Nanobody substitutions against a YqcC-like protein

The target is a YqcC-like domain-containing protein from Photobacterium: MDRARHCHQLLEKLATVLQENGYWETKSPSVEALSSSQPFAIDTLRCEQWLQWVFIPKLSHLIAMNMALPAAFEISPYVEEAMKEAKGLVAILAVTRELDQLFKSK

The starting binder is a nanobody: QVQLVESGGALVQPGGSLRLSCAASGFTENLVFASWYRQAPGKEREWVAAIRIYRGTTSYEDSVKGRFTISRDDARNTVYLQMNSLKPEDTAVYYCARISLEGFLSDRYWGQGTQVTVSS

Co-folded model of the target and the binder:
Amino acid sequence: MDRARHCHQLLEKLATVLQENGYWETKSPSVEALSSSQPFAIDTLRCEQWLQWVFIPKLSHLIAMNMALPAAFEISPYVEEAMKEAKGLVAILAVTRELDQLFKSK
Amino acid sequence: QVQLVESGGALVQPGGSLRLSCAASGFTENLVFASWYRQAPGKEREWVAAIRIYRGTTSYEDSVKGRFTISRDDARNTVYLQMNSLKPEDTAVYYCARISLEGFLSDRYWGQGTQVTVSS
Repeated sequence: MDRARHCHQLLEKLATVLQENGYWETKSPSVEALSSSQPFAIDTLRCEQWLQWVFIPKLSHLIAMNMALPAAFEISPYVEEAMKEAKGLVAILAVTRELDQLFKSK
Repeated sequence: QVQLVESGGALVQPGGSLRLSCAASGFTENLVFASWYRQAPGKEREWVAAIRIYRGTTSYEDSVKGRFTISRDDARNTVYLQMNSLKPEDTAVYYCARISLEGFLSDRYWGQGTQVTVSS
């Protein structure tokens, strides 16, 4: 199975779950917020914004351009803590855990 | 070697107060997220409180709101849980957790826990 194709499917599922739970924004964050040098844009973006405006677009672009994907990532610990008590967290974590497993460093 | 060590657990009477500490050592980055969890006998570990560094926000599980306060001392790499108006149902092993962030990696670390017992 092609990892890039599987990643693309999971990113679409993640976008769908974010939309279904009311997190999908129509207006982009400022250029300054998107240009954060901190991991996960922790200083400028909420977790759901980072997923929509940074994580999904970055990986989707790499896949579309047939470019190298990250060797590894693991985002679920951050998502779980950042979105504690948030609506739809269980559904969001189900997808991000699949993404983490697909990119598990080994 | 990274390590989280909880302390301050004790036996107290209902209505009493305790302050728990969670000291971090061996970490090369500042504490980013800090959380307290607890586990009562025969129950699953449950979230209690969290503090988010960059937004300065705190959050609490409903049953502890107004009684517990999470805080931090970044210079000492230590997180605190001030527990007031303690009740028998607060009896549990209390664990701290920290989230480390780097690039697209996030990792959760746990301490070994400290026992809090509230009984008359």

The site includes a target loop carrying Pro39, Phe40 and Ile42, an aromatic patch of Trp50, Phe55 and Phe73, and a helix bearing Tyr78, Glu80 and Glu81. The binder meets it with its three variable loops, CDR1 to CDR3, and part of its framework. Numbering is sequential along each chain, not by an antibody scheme.

Nothing here is measured: all structures and effects on binding are a model's predictions. Each round alters the template, the best design so far, and only improvements are carried forward.

What does G103L do in CDR3, where glycine grazes target Pro39 and Phe40? It is predicted to impair binding. Leucine only brushes Pro39, so the contacts explain little; the loop may need glycine's backbone freedom.

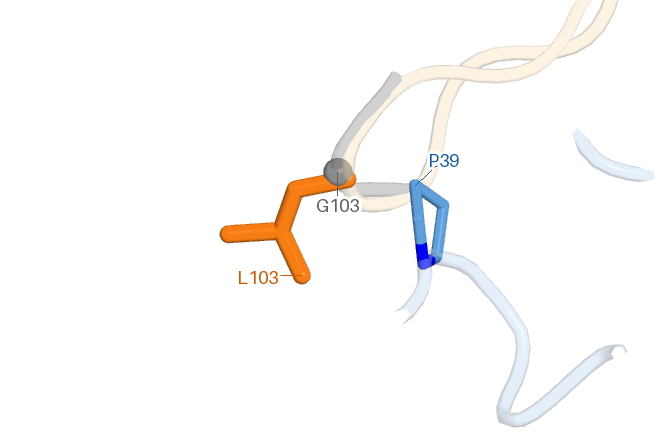
G103L near target Pro39, with the old residue gray, the new one orange and the target blue. Only one of the repeated predictions is pictured each time, with dashes for its possible hydrogen bonds; the text counts only contacts that most of the models share.

How does S106M fare, given that this CDR3 serine rests against target Phe40 and Tyr78 and hydrogen-bonds to the backbone of Glu74 and Tyr78? It is predicted to be very harmful. No reliable pose emerges, suggesting that methionine is too long for this snug polar spot.

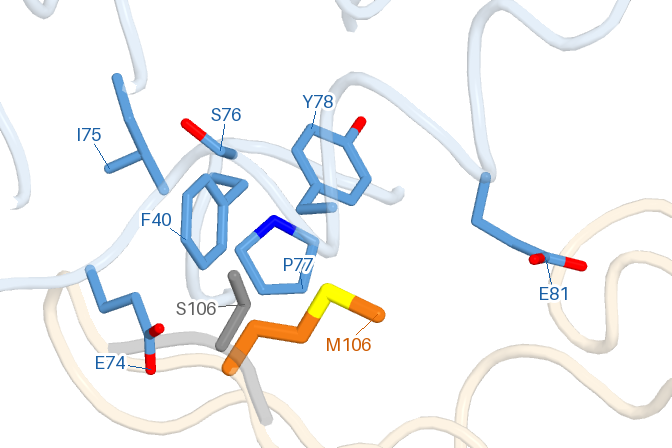
S106M among target Phe40, Glu74 and Tyr78.

What follows from R52I+R55W in CDR2, where the arginines hydrogen-bond to the target backbone at Ala82 and Leu45, respectively? The pair is predicted to diminish binding. Binder Ile52 finds no lasting partner, while Trp55 bonds to the backbone of target Ile42 and leans on Asp43. The arginines' polar reach may matter, though their effects cannot be separated.

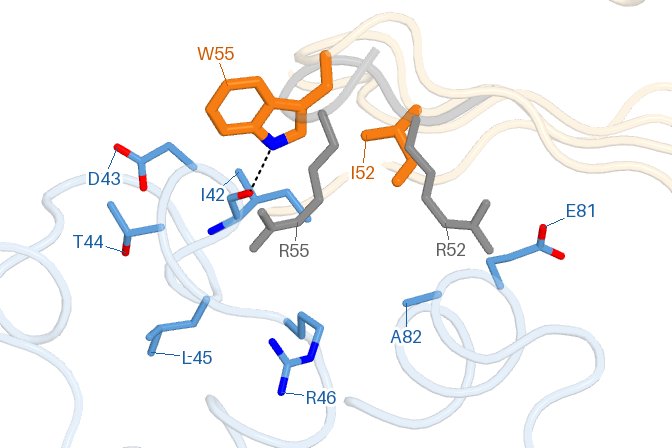
R52I+R55W with target Ile42, Asp43, Leu45 and Ala82.

What about L105Y, at a CDR3 leucine lying against target Phe73? It is predicted to improve binding and enters the template. Tyrosine keeps that contact and adds target Ala72 and Glu74, probably because its broad ring covers more of the loop.

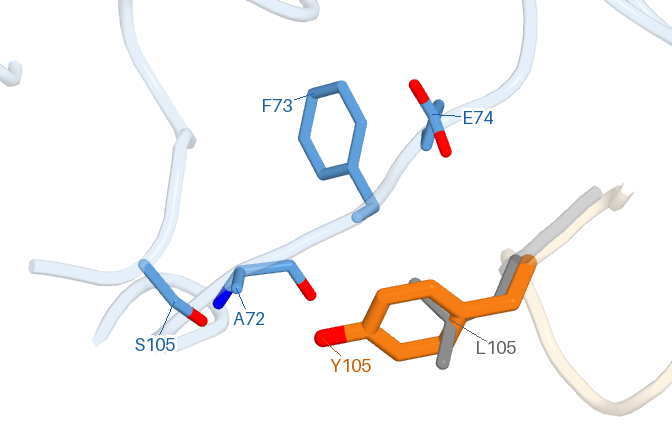
L105Y beside target Ala72, Phe73 and Glu74.

Does N30L matter, when this CDR1 asparagine has no stable target contact? It is predicted to be harmless, and the template stays. Leucine skims target Gln38, Pro39 and Ile42, perhaps too lightly to count, while binder Tyr54 stops packing against Gln38.

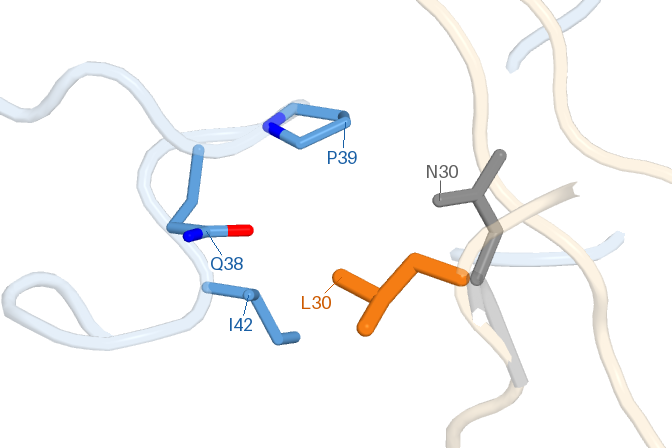
N30L near target Gln38, Pro39 and Ile42.

What happens with F104I+R108N in CDR3? The phenylalanine nestles against target Trp50, Phe55, Lys58 and Phe73, and the arginine forms salt bridges with target Glu80 and Glu81. The variant is predicted to bind far more weakly. Isoleucine keeps a backbone bond to target Glu74 but packs only against Pro70 and Phe73, and asparagine merely grazes Pro77. Lost aromatic packing and lost charge pairing may both contribute.

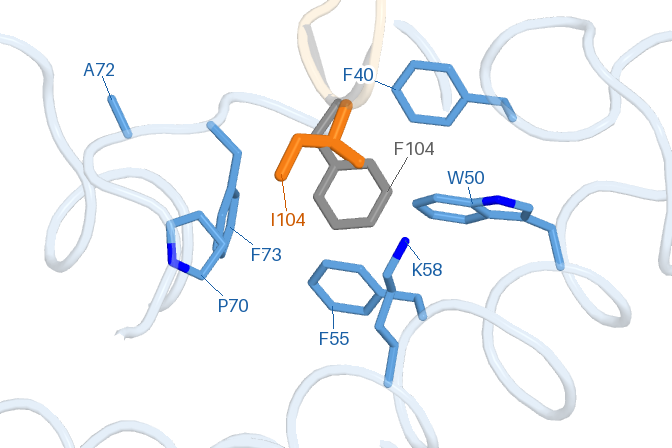
F104I facing target Trp50, Phe55, Pro70 and Phe73.

How does E102W play out, at a CDR3 glutamate that just reaches target Pro39? It is predicted to be harmful. Tryptophan makes the same faint contact, which leaves the result unexplained.

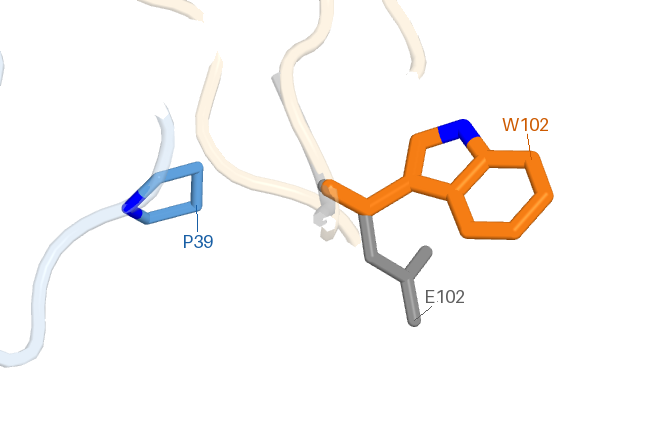
E102W next to target Pro39.

What comes of F104V+S106I, replacing the ring on the target's aromatic patch and the serine against target Phe40, Pro77 and Tyr78? Together they are predicted to impair binding severely. The binder cannot be placed with confidence. Valine may underfill the patch, while isoleucine may crowd the serine's niche.

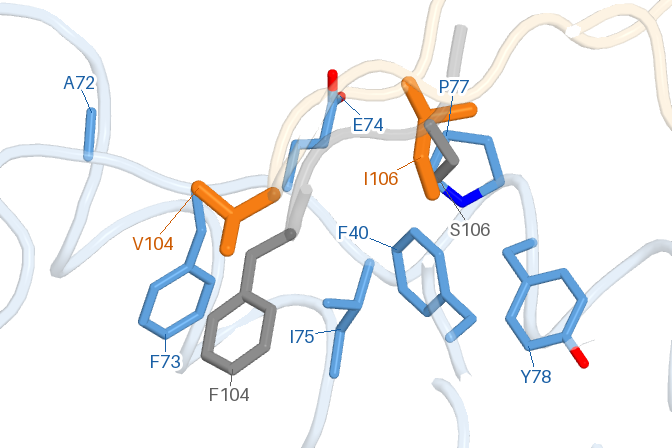
F104V+S106I with target Phe40, Phe73, Glu74 and Tyr78.

What does S106K do to the serine that bonds to the backbone of target Glu74 and Tyr78? It is predicted to diminish binding sharply, and no dependable pose results. Lysine might seem to suit a nearby glutamate, but room probably matters more than charge here.

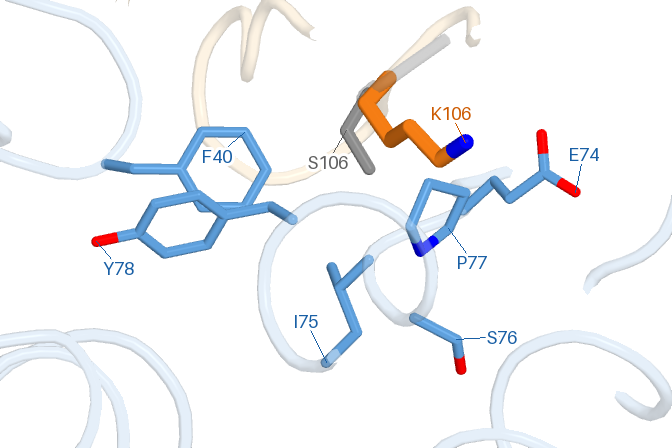
S106K overlaid on the template's pose, with target Phe40, Glu74 and Tyr78.

What is the effect of Y54D+Y105I? The first tyrosine, in CDR2, hydrogen-bonds to target Gln38 and also touches Ile42 and Asp43; the second covers target Ala72 through Glu74. The pair is predicted to leave binding about the same and is not kept. Aspartate scarcely reaches Ile42, and isoleucine holds only Phe73. New bonds from binder Arg52 and Arg55 to the target backbone at Ile42 and Asp43 may compensate.

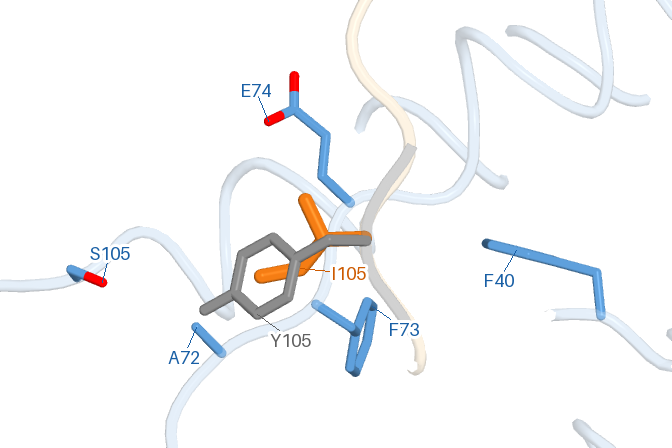
Y105I beside target Ala72, Phe73 and Glu74.

How does F104W fare, where phenylalanine meets target Trp50, Phe55, Lys58 and Phe73? It is predicted to boost binding and joins the template. Tryptophan retains those partners and the backbone bond to target Glu74, and also reaches Leu59. Its larger ring seems to fill this mostly hydrophobic patch better.

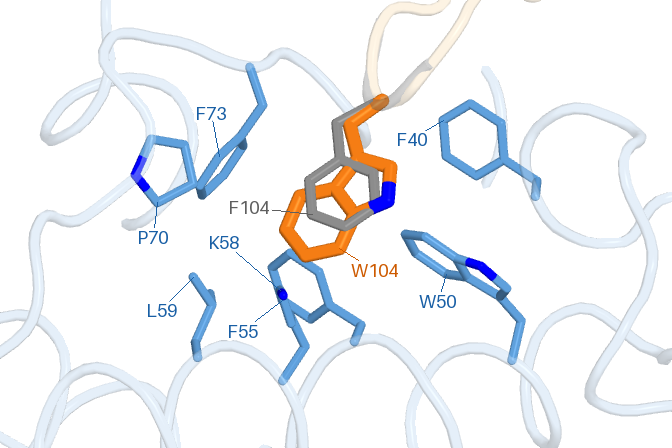
F104W among target Trp50, Phe55, Lys58, Leu59 and Phe73.

What about W104Y+R108L, exchanging that tryptophan and the arginine paired with target Glu80 and Glu81? This variant is predicted to bind more weakly. Tyrosine keeps the aromatic neighbors but misses target Lys58 and Leu59, while leucine touches Glu81 with no charge to offer. Either loss could be responsible.

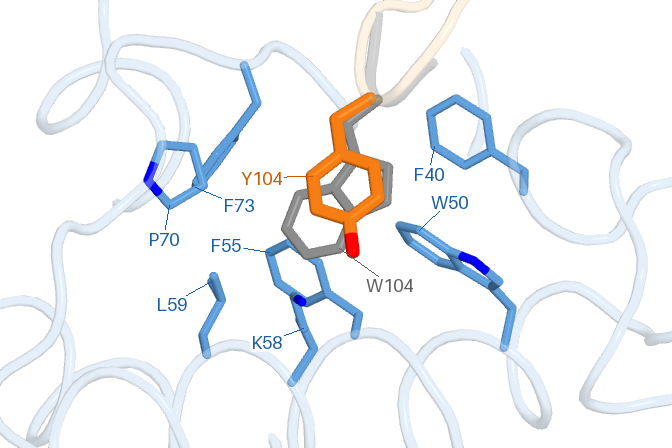
W104Y with target Trp50, Phe55, Lys58, Leu59 and Phe73.

What does S106R bring, where serine sits against target Phe40 and Tyr78? It is predicted to be strongly harmful. There is again no trustworthy pose, consistent with a space that admits only a small side chain.

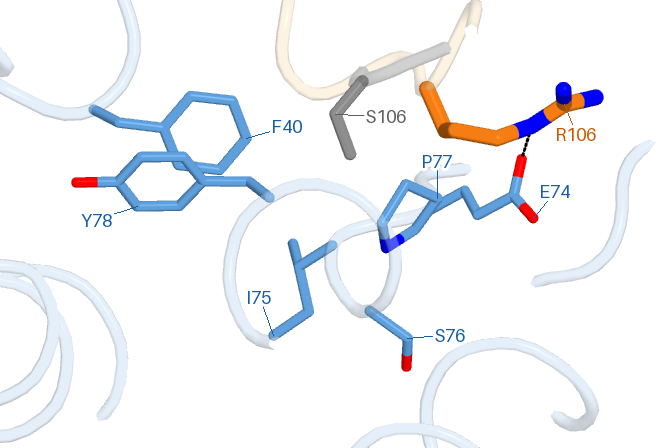
S106R near target Phe40, Glu74 and Tyr78.

Does L101I make a difference, at a CDR3 leucine touching target Pro39, Phe40, Ile42 and Tyr78? It is predicted to be harmless, and the template keeps leucine. Isoleucine has the same partners, and binder Val32 now meets Ile42. The side chain's branching appears unimportant.

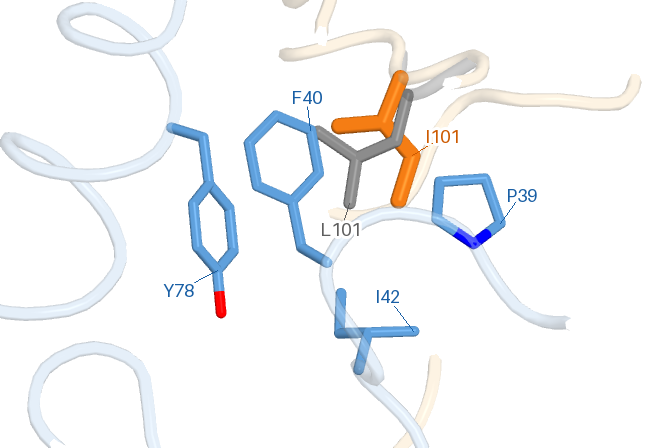
L101I among target Pro39, Phe40, Ile42 and Tyr78.

What follows from W104F+Y105F? The tryptophan spans the target's aromatic patch out to Leu59, and the tyrosine lies on target Ala72 and Phe73, now also bonding to the Ala72 backbone. The pair is predicted to impair binding. The phenylalanines lose the Leu59 contact and that hydrogen bond. Since W104F undoes an earlier gain, it probably accounts for at least part of the drop.

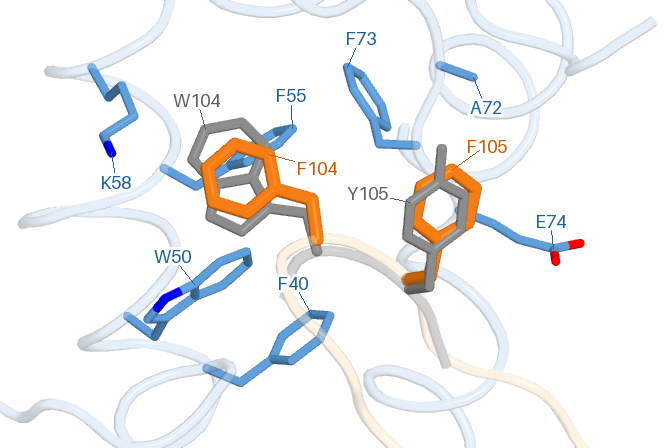
W104F+Y105F with target Trp50, Phe55, Ala72 and Phe73.

How does Y54D+Y105I behave with binder Trp104 present? The first tyrosine still contacts target Gln38, Ile42 and Asp43, and the second Ala72 and Phe73. The pair is again predicted to be harmless and is not adopted. Aspartate has no steady partner and isoleucine retains only Phe73. New contacts, from binder Val32 and Arg52 to target Ile42 and from binder Ser59 to target Glu85, may offset this.

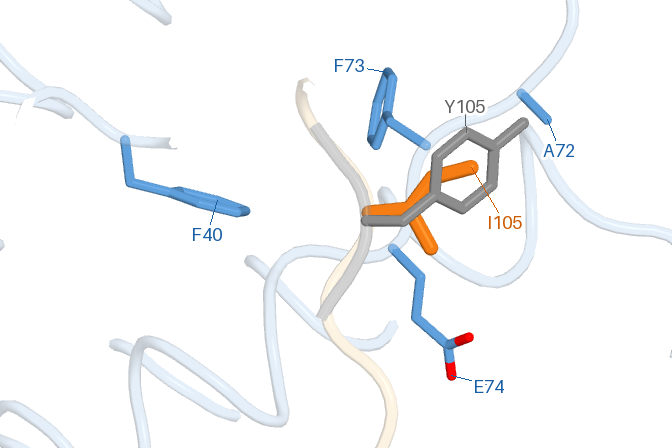
Y105I near target Phe40, Ala72 and Phe73.

What happens with I99K, at a CDR3 isoleucine resting on target Pro77 and Glu81? It is predicted to diminish binding. Lysine touches Glu81 without forming a salt bridge. Binder Ser35 and Tyr37 lose their hydrogen bonds to that glutamate, and Tyr37 its bond to target Lys84, so the new charge seems to upset an existing polar network.

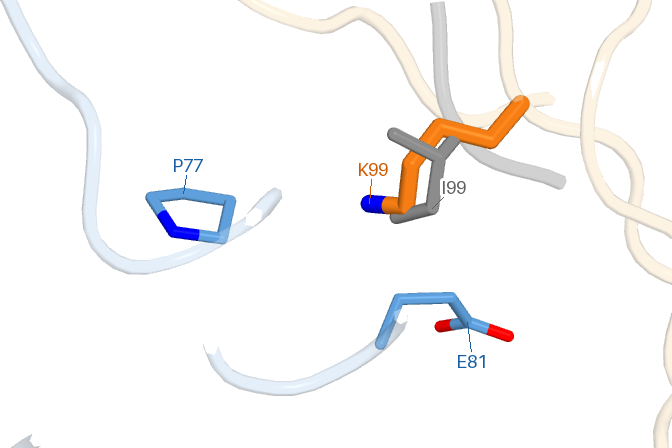
I99K beside target Pro77 and Glu81.

What comes of L101A+Y105I, where leucine meets target Pro39, Phe40, Ile42 and Tyr78, and tyrosine meets Ala72 and Phe73? The variant is predicted to bind more tightly and becomes the template. Alanine keeps Pro39 and Phe40, and isoleucine keeps Phe73. Binder Val32 and Arg52 settle against target Ile42, with Arg52 shifting its backbone bond there from target Ala82. Alanine may make room for this, but neither substitution is tested alone.

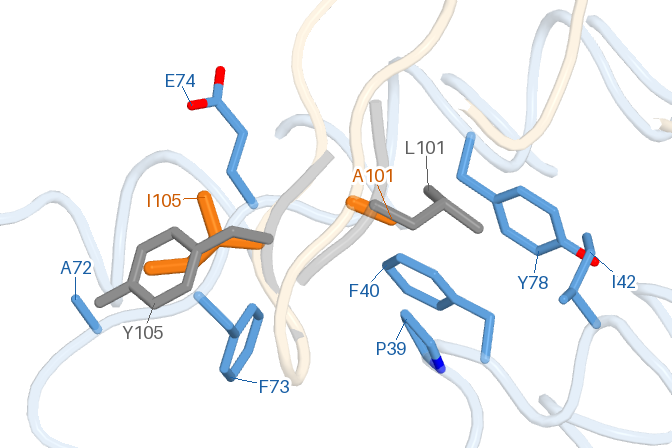
L101A+Y105I with target Pro39, Phe40, Ile42 and Phe73.

What is the effect of F33Y+A50N? The CDR1 phenylalanine lies against target Ile42, Tyr78, Glu81 and Ala82, while the CDR2 alanine makes no consistent contact. The pair is predicted to be helpful and is kept. Tyrosine retains all those partners except Ile42, and asparagine hydrogen-bonds to the side chain and backbone of Glu81. Binder Ser59 also gains a bond to target Glu85. A richer polar network is a plausible reason, though the credit cannot be divided.

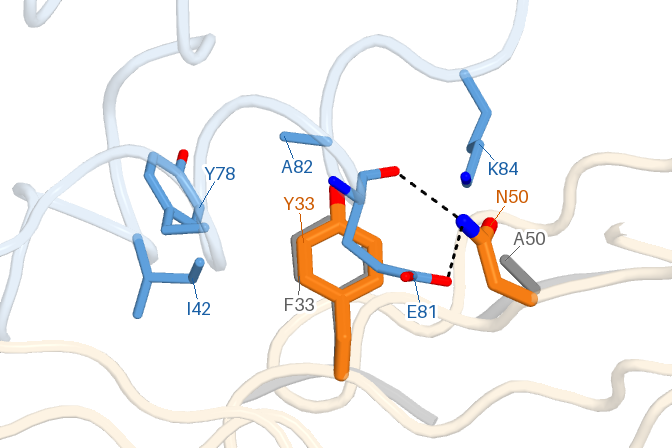
F33Y+A50N near target Ile42, Tyr78, Glu81 and Ala82.

The best design overall carries F33Y+A50N+L101A+F104W+L105I and is predicted to bind far more tightly than the start, with a confidently modelled interface: QVQLVESGGALVQPGGSLRLSCAASGFTENLVYASWYRQAPGKEREWVANIRIYRGTTSYEDSVKGRFTISRDDARNTVYLQMNSLKPEDTAVYYCARISAEGWISDRYWGQGTQVTVSS

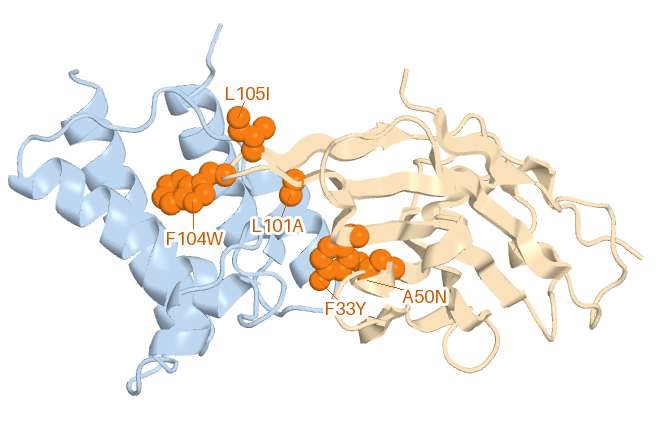
The whole final complex, with the target pale blue, the binder pale orange and side chains that differ from the start as orange spheres.

What, then, does this target want from a binder? The predictions favor a large aromatic at binder position 104, with tryptophan the best tried, and a small serine at 106, both bonding to the backbone of target Glu74. Along the target's acidic helix, they favor binder Arg108 for salt bridges to Glu80 and Glu81, a nonpolar Ile99, an aromatic ring at 33, and neutral hydrogen-bond donors at 35, 37 and 50 around Glu81. Binder Arg52 and Arg55 hold the backbone of the target loop around Ile42. Binder positions 101 and 105 allow more variety, with alanine and isoleucine favored as a pair.

The predictions argue most strongly against bulk at binder position 106, and against losing the ring at 104 together with the charge at 108. They also disfavor lysine at 99, tryptophan at 102, leucine at 103, and hydrophobic replacements for both CDR2 arginines at once.